The target is the addiction module toxin RelE from Bacteroidota: MNKHSQYAEALNAWISIVEDCCWEKPQDILNDFSSTNILHKRDNKQSIKSPERAVFDIKGNHIRIIVKYQFFTKQKKCILYLKWIGTHAEYTKICDKNQQYDINLFK

The starting antibody Fv, numbered sequentially along each chain: VH: EVQLVQSGAEVKKPGASVKVSCKASGYTFTDYYMHWVRQAPGQGLEWIGYIYPRFGSTTYRRKFQGRVTMTADTSTSTVYMELSSLRSEDTAVYYCARGLSDLFLFTGFAYWGQGTLVTVSS VL: DVQVTQSPSSLSASVGDRVTITCRSSQSAIFIGGGDYFSWYLHKPGKAPQLLIYEASKRASGVPDRFSGSGSGTDFTLTISSLQPEDFATYYCQQSRPRSFTFGQGTKVEIK

Folding the sequences together gives this model.
């Protein structure tokens, strides 16, 4: 999205680091990016179900990236689908509306 | 309309340096990566590296690390590529190229300069 | 370093022929977003290269629909369904990865 052009360097630097990572499960993400938040989808029931999303904190907490992750255990691969990027303040606004579980600016 | 206009042909001796310019217009210069690609006579296209003009940050193909320097002047919307310690195999047409997307680096190169012939002869 | 092997190195064909050019990468093109970051270019002497296909199968603006791209992962194909006189050129594939925007060696298409 053109409105995210201001984040291009941070995004592409983060992609370069992620390309060298080998992730088979969500804990592996946290081992490499300890500030990442693995999301658990909220619902009206007492259980929280995973939306298979993670929120990365990059560029000293200025930039947040929401991805959907997908693990391919037999191939030992992880694919990340970029869903949203923005500032910390913008992320707070989408969380106030519970949009972090479903927002998709790249589809 | 996006345009990339490069400086004119250069003739250099081995051991010298060359600095090629690429002036951009028709888009927000600081929002897009600029790549450099060359083609030696009878050879294919070879990627050299890129610069992000907003911050001047660069990435160079390992083969060129130490001999290439890319800079950007945001006041003139111009990118420069300097190649030092020239050899005869550096004789090539040098192109600047901009990607399709301002956000995502890993796109096709949609816009190209006209090319600058650099000839290195003893 | 990513290596991209393009074949054939040259071919001769008549107007109206179906032409197929292939590329194989030493590393998968799938990475972020599940897409294949693989492109195809047309290059004529004295002119700048022209983007034909990006993300393996998407045609760039203004590119005729006789050009199509296919493939995924490491194996990619450019097809020209009905060769035209203006399609005489050298074609290059390219894989885009961090620090490695690698072109294939090129395929010279000669019209007979």
């Amino acid at each position: 999205m053109n409105k995210h052009s201001q984040y291009a360097e941070a995004l592409n630097a983060w992609i370069s680091i992620v390309e060298d990572c080998c992730w088979e499960k969500p804990q592996d993400i946290l081992n490499d990016f300890s500030s990442t938040n693995i999301l658990h989808k909220r619902d009206n029931k007492q259980s929280i179900k995973s939306p298979e999303r993670a929120v990365f904190d990059i560029k000293g907490n200025h930039i947040r990236i929401i991805v959907k992750y997908q693990f391919f255990t037999k191939q030992k691969k992880c694919i990340l689908y970029l869903k949203w990027i923005g500032t910390h303040a913008e992320y707070t606004k989408i969380c106030d509306k519970n949009q972090q579980y479903d927002i998709n600016l790249f589809k | 309309e996006v345009q990339l206009v490069q400086s004119g042909a250069e003739v250099k001796k081995p051991g010298a340096s060359v600095k090629v310019s690429c002036k951009a217009s028709g888009y927000t210069f600081t929002d897009y990566y600029m790549h450099w690609v060359r083609q030696a006579p009878g050879q294919g296209l070879e990627w050299i590296g890129y610069i992000y003009p907003r911050f001047g940050s660069t990435t160079y193909r390992r083969k060129f690390q130490g001999r290439v320097t890319m800079t950007a002047d945001t006041s003139t919307s111009t990118v420069y590529m300097e190649l030092s310690s020239l050899r005869s195999e550096d004789t090539a047409v040098y192109y600047c190229a901009r990607g399709l997307s301002d956000l995502f680096l890993f796109t096709g190169f949609a816009y190209w300069g006209q090319g600058t012939l650099v000839t290195v002869s003893s | 370093d990513v290596q991209v092997t393009q074949s054939p190195s040259s071919l001769s064909a008549s107007v109206g022929d179906r032409v197929t050019i292939t590329c194989r990468s030493s590393q998968s093109a799938i990475f972020i977003g599940g897409g294949d970051y693989f492109s195809w270019y047309l290059h004529k002497p004295g002119k700048a290269p022209q983007l034909l296909i990006y993300e393996a199968s998407k045609r760039a603006s203004g590119v005729p629909d006789r050009f199509s791209g296919s493939g995924s992962g490491t194996d990619f194909t450019l097809t020209i369904s009905s060769l035209q006189p203006e399609d005489f050129a050298t074609y290059y594939c390219q894989q885009s990865r961090p620090r490695s925007f690698t072109f294939g060696q090129g395929t010279k298409v000669e019209i007979k």

All structures and effects on binding described here are computed predictions, not laboratory measurements.

What does heavy Phe106Tyr do? Predicted affinity rises, and this variant becomes the running best. Both rings rest against target Ile15, so the hydrophobic contact survives. The added hydroxyl has no evident partner in this model, which leaves the gain unexplained.

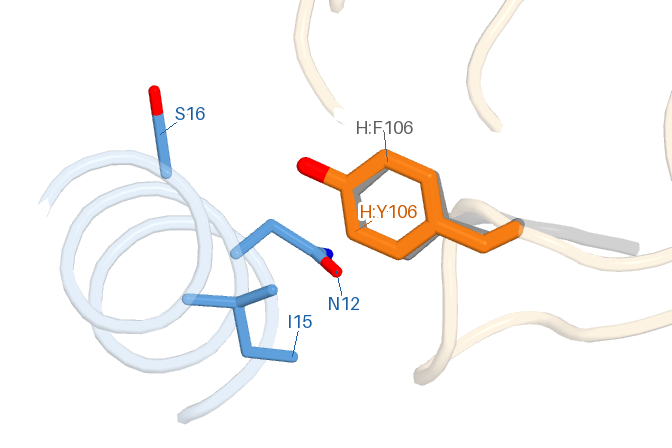
Heavy Phe106Tyr, with the old side chain gray, the new one orange, and target Asn12, Ile15 and Ser16 blue. The close-ups each come from a single predicted structure, whose polar contacts are dashed; only those that persist from model to model count as bonds in the text.

How does heavy Leu103Phe fare? It comes out behind in the prediction. Leucine nestles among target His4, Tyr7, Ala8, Leu11 and Phe106. Phenylalanine keeps the backbone hydrogen bond to target Asn12 and reaches Leu82 and Ile85, but gives up Tyr7 and Ala8. A flat ring probably fits this helix surface less well, and leucine stays.

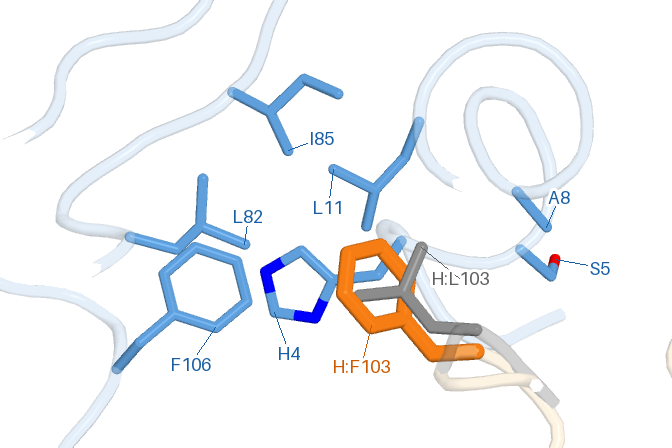
Heavy Leu103Phe among target His4, Ala8, Leu11, Leu82, Ile85 and Phe106.

What about heavy Leu105Pro + light Ile32Leu? Predicted binding is far weaker. Heavy Leu105 hydrogen-bonds to target Asn12 through its backbone, and light Ile32 touches target Ile15 and Leu80, but the variant cannot be placed reliably. Proline lacks a backbone amide hydrogen and could break that bond, although the pair does not isolate either change.

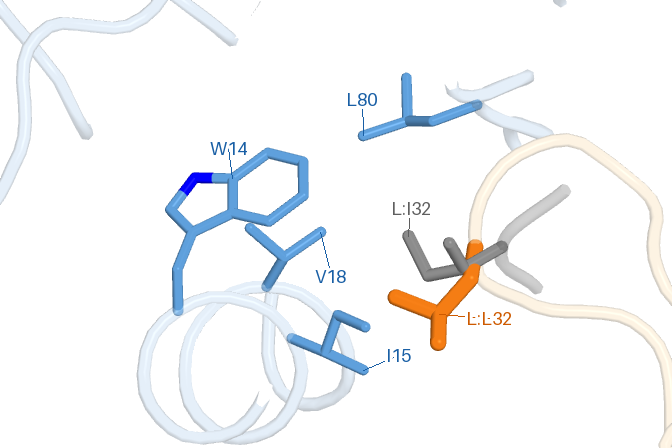
Light Ile32Leu, laid onto the earlier pose, near target Trp14, Ile15, Val18 and Leu80.

Does light Ala29Ser make a difference? The predicted effect is positive, and serine is carried forward. Neither residue makes steady contact with the target, yet heavy Tyr106 now lies against target Asn12 and hydrogen-bonds to its backbone. The benefit may be indirect, perhaps through the shape of the light-chain loop.

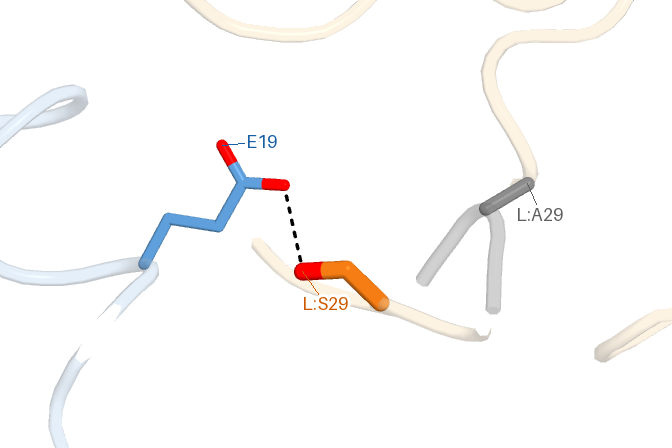
Light Ala29Ser and target Glu19, with the old binder laid onto the new pose.

What follows from heavy Tyr52Arg + light Gly34Asp? Predicted affinity is about the same, and the running best stands. Tyrosine's hydrogen bond to the target Ser5 backbone and its packing against Glu9 give way to an arginine salt bridge with Glu9. Aspartate meets target Tyr81 and Leu82, on a strand that glycine only grazes. Heavy Phe55 and Ser57 lose target Glu9 while heavy Phe104 gains target His4 and Ala8, so gains and losses may cancel.

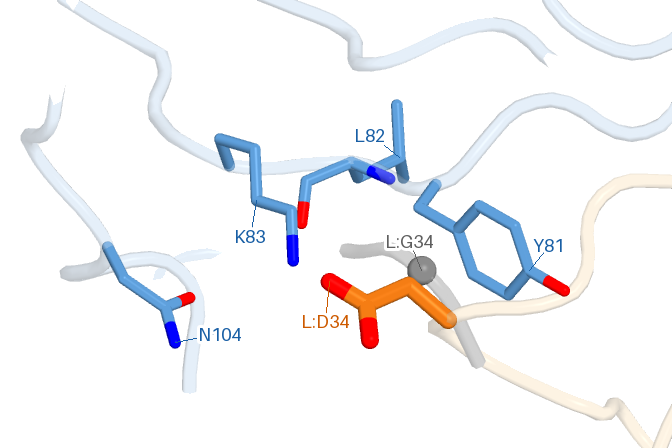
Light Gly34Asp near target Tyr81 and Leu82, with the old binder laid onto the new pose.

And light Gly34Leu by itself? Predicted affinity falls. Leucine reaches target Phe106 in place of glycine's faint contact with Ile79, Leu80 and Tyr81, and heavy Tyr106 lets go of target Asn12. A bulky hydrophobic group here may nudge the binder out of its preferred seat.

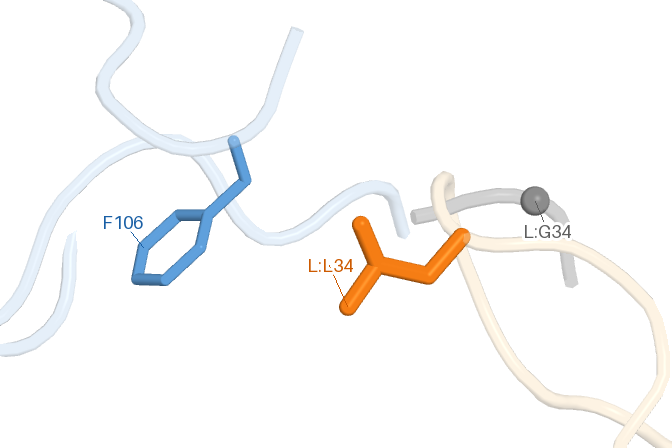
Light Gly34Leu and target Phe106, with the old binder laid onto the new pose.

What happens when heavy Asp102Asn removes a charge? Predicted binding holds level, and aspartate remains. Its hydrogen bonds to target Asn2 and His4 are replaced by asparagine's contact with Ser5, while light Arg99 gains a salt bridge to target Asp20. The charge at heavy 102 appears dispensable.

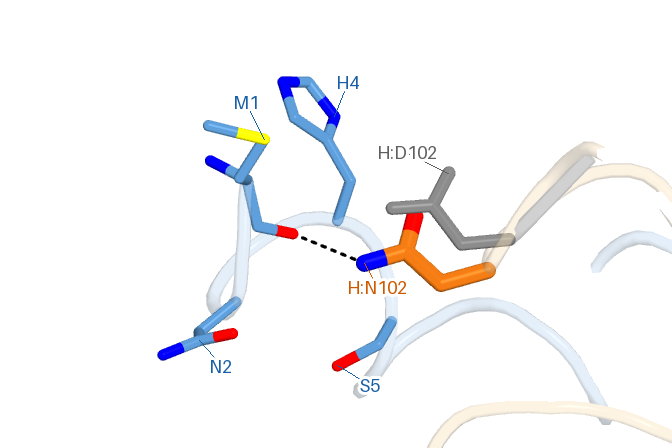
Heavy Asp102Asn beside target Met1, Asn2, His4 and Ser5.

What happens when light Ile30Asp adds one? The prediction shows little difference, and the change is not kept. A hydrophobic contact with target Ile79 is traded for a salt bridge to Lys77. The ion pair may only just repay the lost packing and the cost of shedding water.

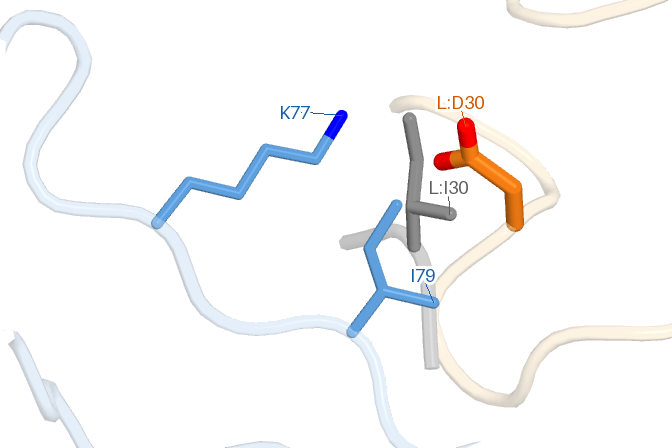
Light Ile30Asp beside target Lys77 and Ile79.

Where does heavy Leu105Ile + light Gly34Ile land? The pair is expected to hurt. Heavy Ile105 still touches target Asn12 but lacks leucine's backbone hydrogen bond, and heavy Tyr106 loses that asparagine too. Light Ile34 merely brushes target Leu80. New contacts elsewhere with target Cys21 and Lys107 apparently do not compensate, though neither change can be blamed alone.

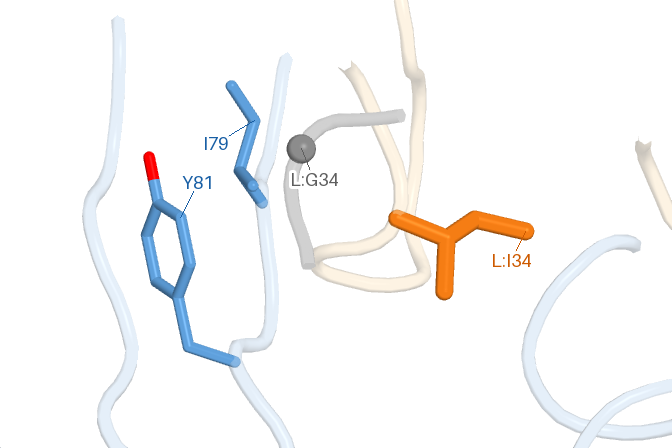
Light Gly34Ile near target Ile79 and Tyr81.

How does heavy Tyr52Lys compare? Predicted affinity falls sharply. Tyrosine engages target Ser5 and Glu9, whereas lysine yields no trustworthy pose to inspect. Positive charge alone is an unlikely explanation, since arginine is tolerated here, at least alongside light Gly34Asp.

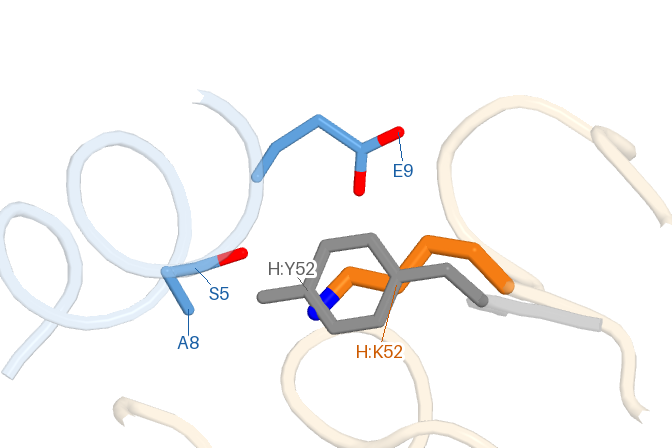
Heavy Tyr52Lys with target Ser5, Ala8 and Glu9.

What would you expect of light Arg97Phe? The predicted effect is strongly negative. The ring still lies against target Glu19 but cannot form arginine's salt bridge, and heavy Tyr106 loses target Asn12. Covering a carboxylate without a countercharge is probably costly.

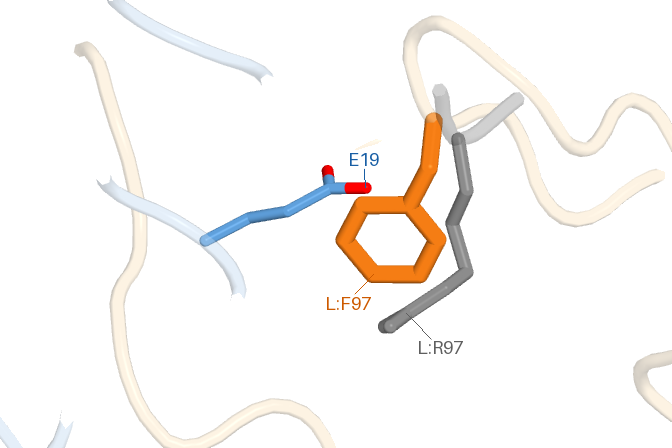
Light Arg97Phe beside target Glu19.

What comes of heavy Asp31Asn + heavy Leu103Phe? This variant finishes far behind in the prediction. In the running best, heavy Asp31 hydrogen-bonds to target Asn2 and Ser5, and heavy Leu103 fills the patch around target Leu11. With both replaced, the model finds no dependable binding position. The drop exceeds that for Leu103Phe alone on a previous running best, suggesting that Asp31Asn adds to the harm.

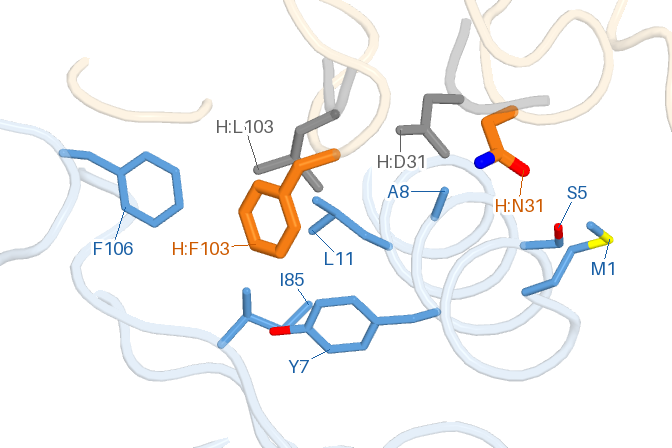
Heavy Asp31Asn + heavy Leu103Phe with target Ser5, Tyr7, Ala8, Leu11 and Phe106.

Does removing a hydroxyl with heavy Tyr33Phe matter? Predicted affinity scarcely moves, so tyrosine stays. The hydrogen bond to target Asn12 disappears, while the new ring and heavy Tyr52 both settle against target Ala8. That nonpolar packing plausibly makes up for the bond.

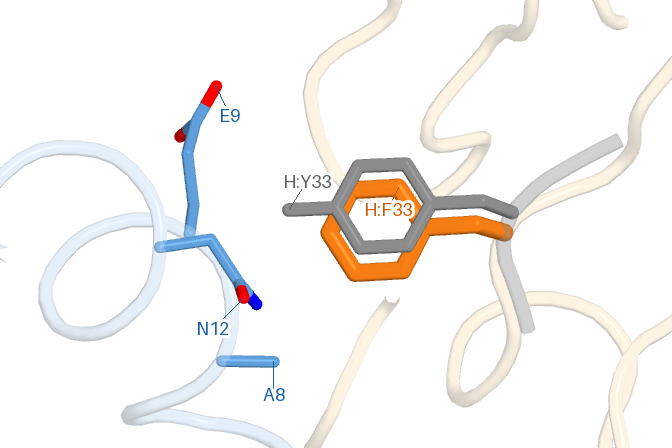
Heavy Tyr33Phe near target Ala8, Glu9 and Asn12.

What about light Phe31Leu + light Gly33Ile? Predicted binding is stronger, and both changes join the running best. Light 31 moves from target Val18 to Glu19, and light Ile33 now covers target Ile15. Both positions give up backbone hydrogen bonds with target Leu80, but the backbone of light Ile32 takes over, bonding to target Leu80 and Glu19. The rearranged loop seems to outweigh several lost heavy-chain contacts, including Phe104 on target Ile15, though the credit cannot be divided between the changes.

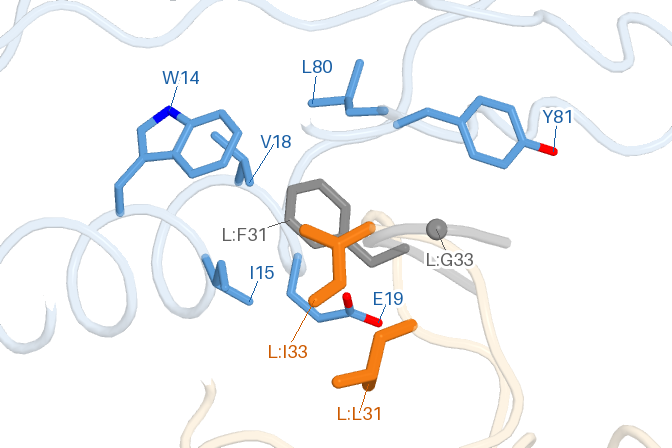
Light Phe31Leu + light Gly33Ile with target Ile15, Val18, Glu19 and Leu80.

Between those two positions, what does light Ile32Asn do? It lowers predicted affinity. Isoleucine sits among target Val18, Glu19, Trp23 and Leu80. Asparagine keeps the backbone pairing with target Leu80 but exchanges that packing for hydrogen bonds to the backbones of Val18 and Cys21. This largely hydrophobic patch seems to value burial above extra polar bonds.

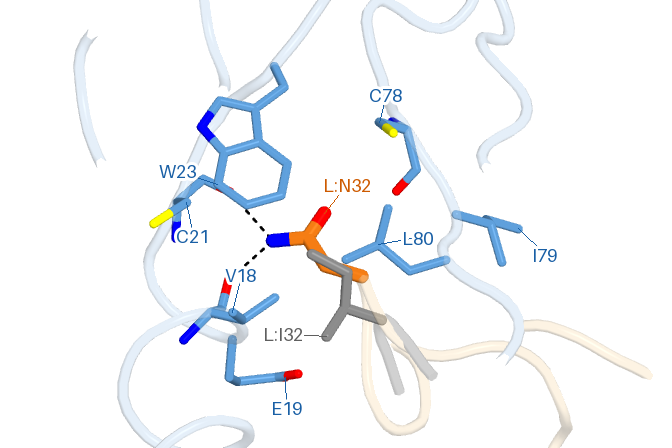
Light Ile32Asn among target Val18, Glu19, Cys21, Trp23 and Leu80.

How does heavy Tyr106Ser turn out? Predicted binding is much weaker. Tyrosine leans on target Ile15, while serine only skims target Lys107. The binder shifts, and the losses include the salt bridge from light Arg99 to target Asp20. Since phenylalanine also reaches target Ile15, a ring here probably helps hold the pose.

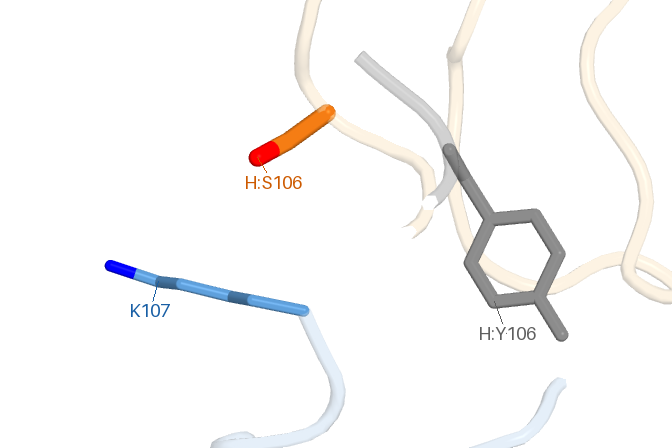
Heavy Tyr106Ser and target Lys107, with the old binder laid onto the new pose.

And heavy Leu103Val? The predicted effect is negative. Valine retains target His4 and the backbone bond to Asn12, but no longer reaches Ala8, Leu11 or Phe106 on the target. With phenylalanine also behind, this pocket appears to suit leucine's length and shape.

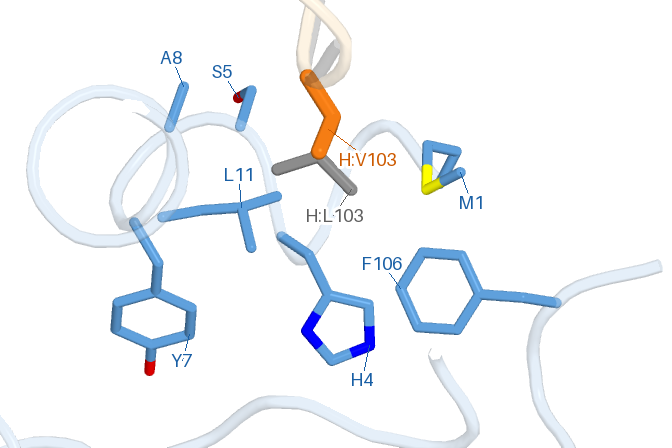
Heavy Leu103Val among target His4, Ala8, Leu11 and Phe106.

The best design overall carries heavy Phe106Tyr + light Ala29Ser + light Phe31Leu + light Gly33Ile. It comes out far ahead of the start in the prediction, with moderate confidence in its interface.

Its sequence is: VH: EVQLVQSGAEVKKPGASVKVSCKASGYTFTDYYMHWVRQAPGQGLEWIGYIYPRFGSTTYRRKFQGRVTMTADTSTSTVYMELSSLRSEDTAVYYCARGLSDLFLYTGFAYWGQGTLVTVSS VL: DVQVTQSPSSLSASVGDRVTITCRSSQSSILIIGGDYFSWYLHKPGKAPQLLIYEASKRASGVPDRFSGSGSGTDFTLTISSLQPEDFATYYCQQSRPRSFTFGQGTKVEIK

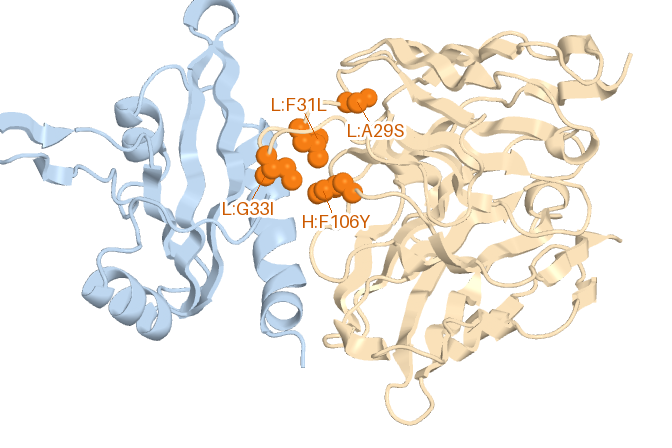
The whole final complex, with the target pale blue, the binder pale orange and side chains that differ from the start as orange spheres.

So what does this target want? The predictions favor well-fitted hydrophobic side chains along its helix and neighboring strand: leucine at heavy 103 against target Ala8 and Leu11, a ring at heavy 106, preferably tyrosine, against target Ile15, and isoleucine at light 32 among target Val18, Trp23 and Leu80. They also favor light Leu31 and Ile33 as a pair, and serine at light 29. The polar contacts to preserve are light Arg97 with target Glu19, heavy Tyr52 with target Ser5, and probably the backbones of heavy 103 and 105 with target Asn12.

The predictions discourage shrinking or enlarging heavy 103, serine at heavy 106, lysine at heavy 52, asparagine at light 32, phenylalanine at light 97 and hydrophobic bulk at light 34. Replacing heavy Leu105 or Asp31 is also suspect, though the evidence comes only from paired changes. A new salt bridge or hydrogen bond bought at the expense of existing packing brings no predicted gain in these variants.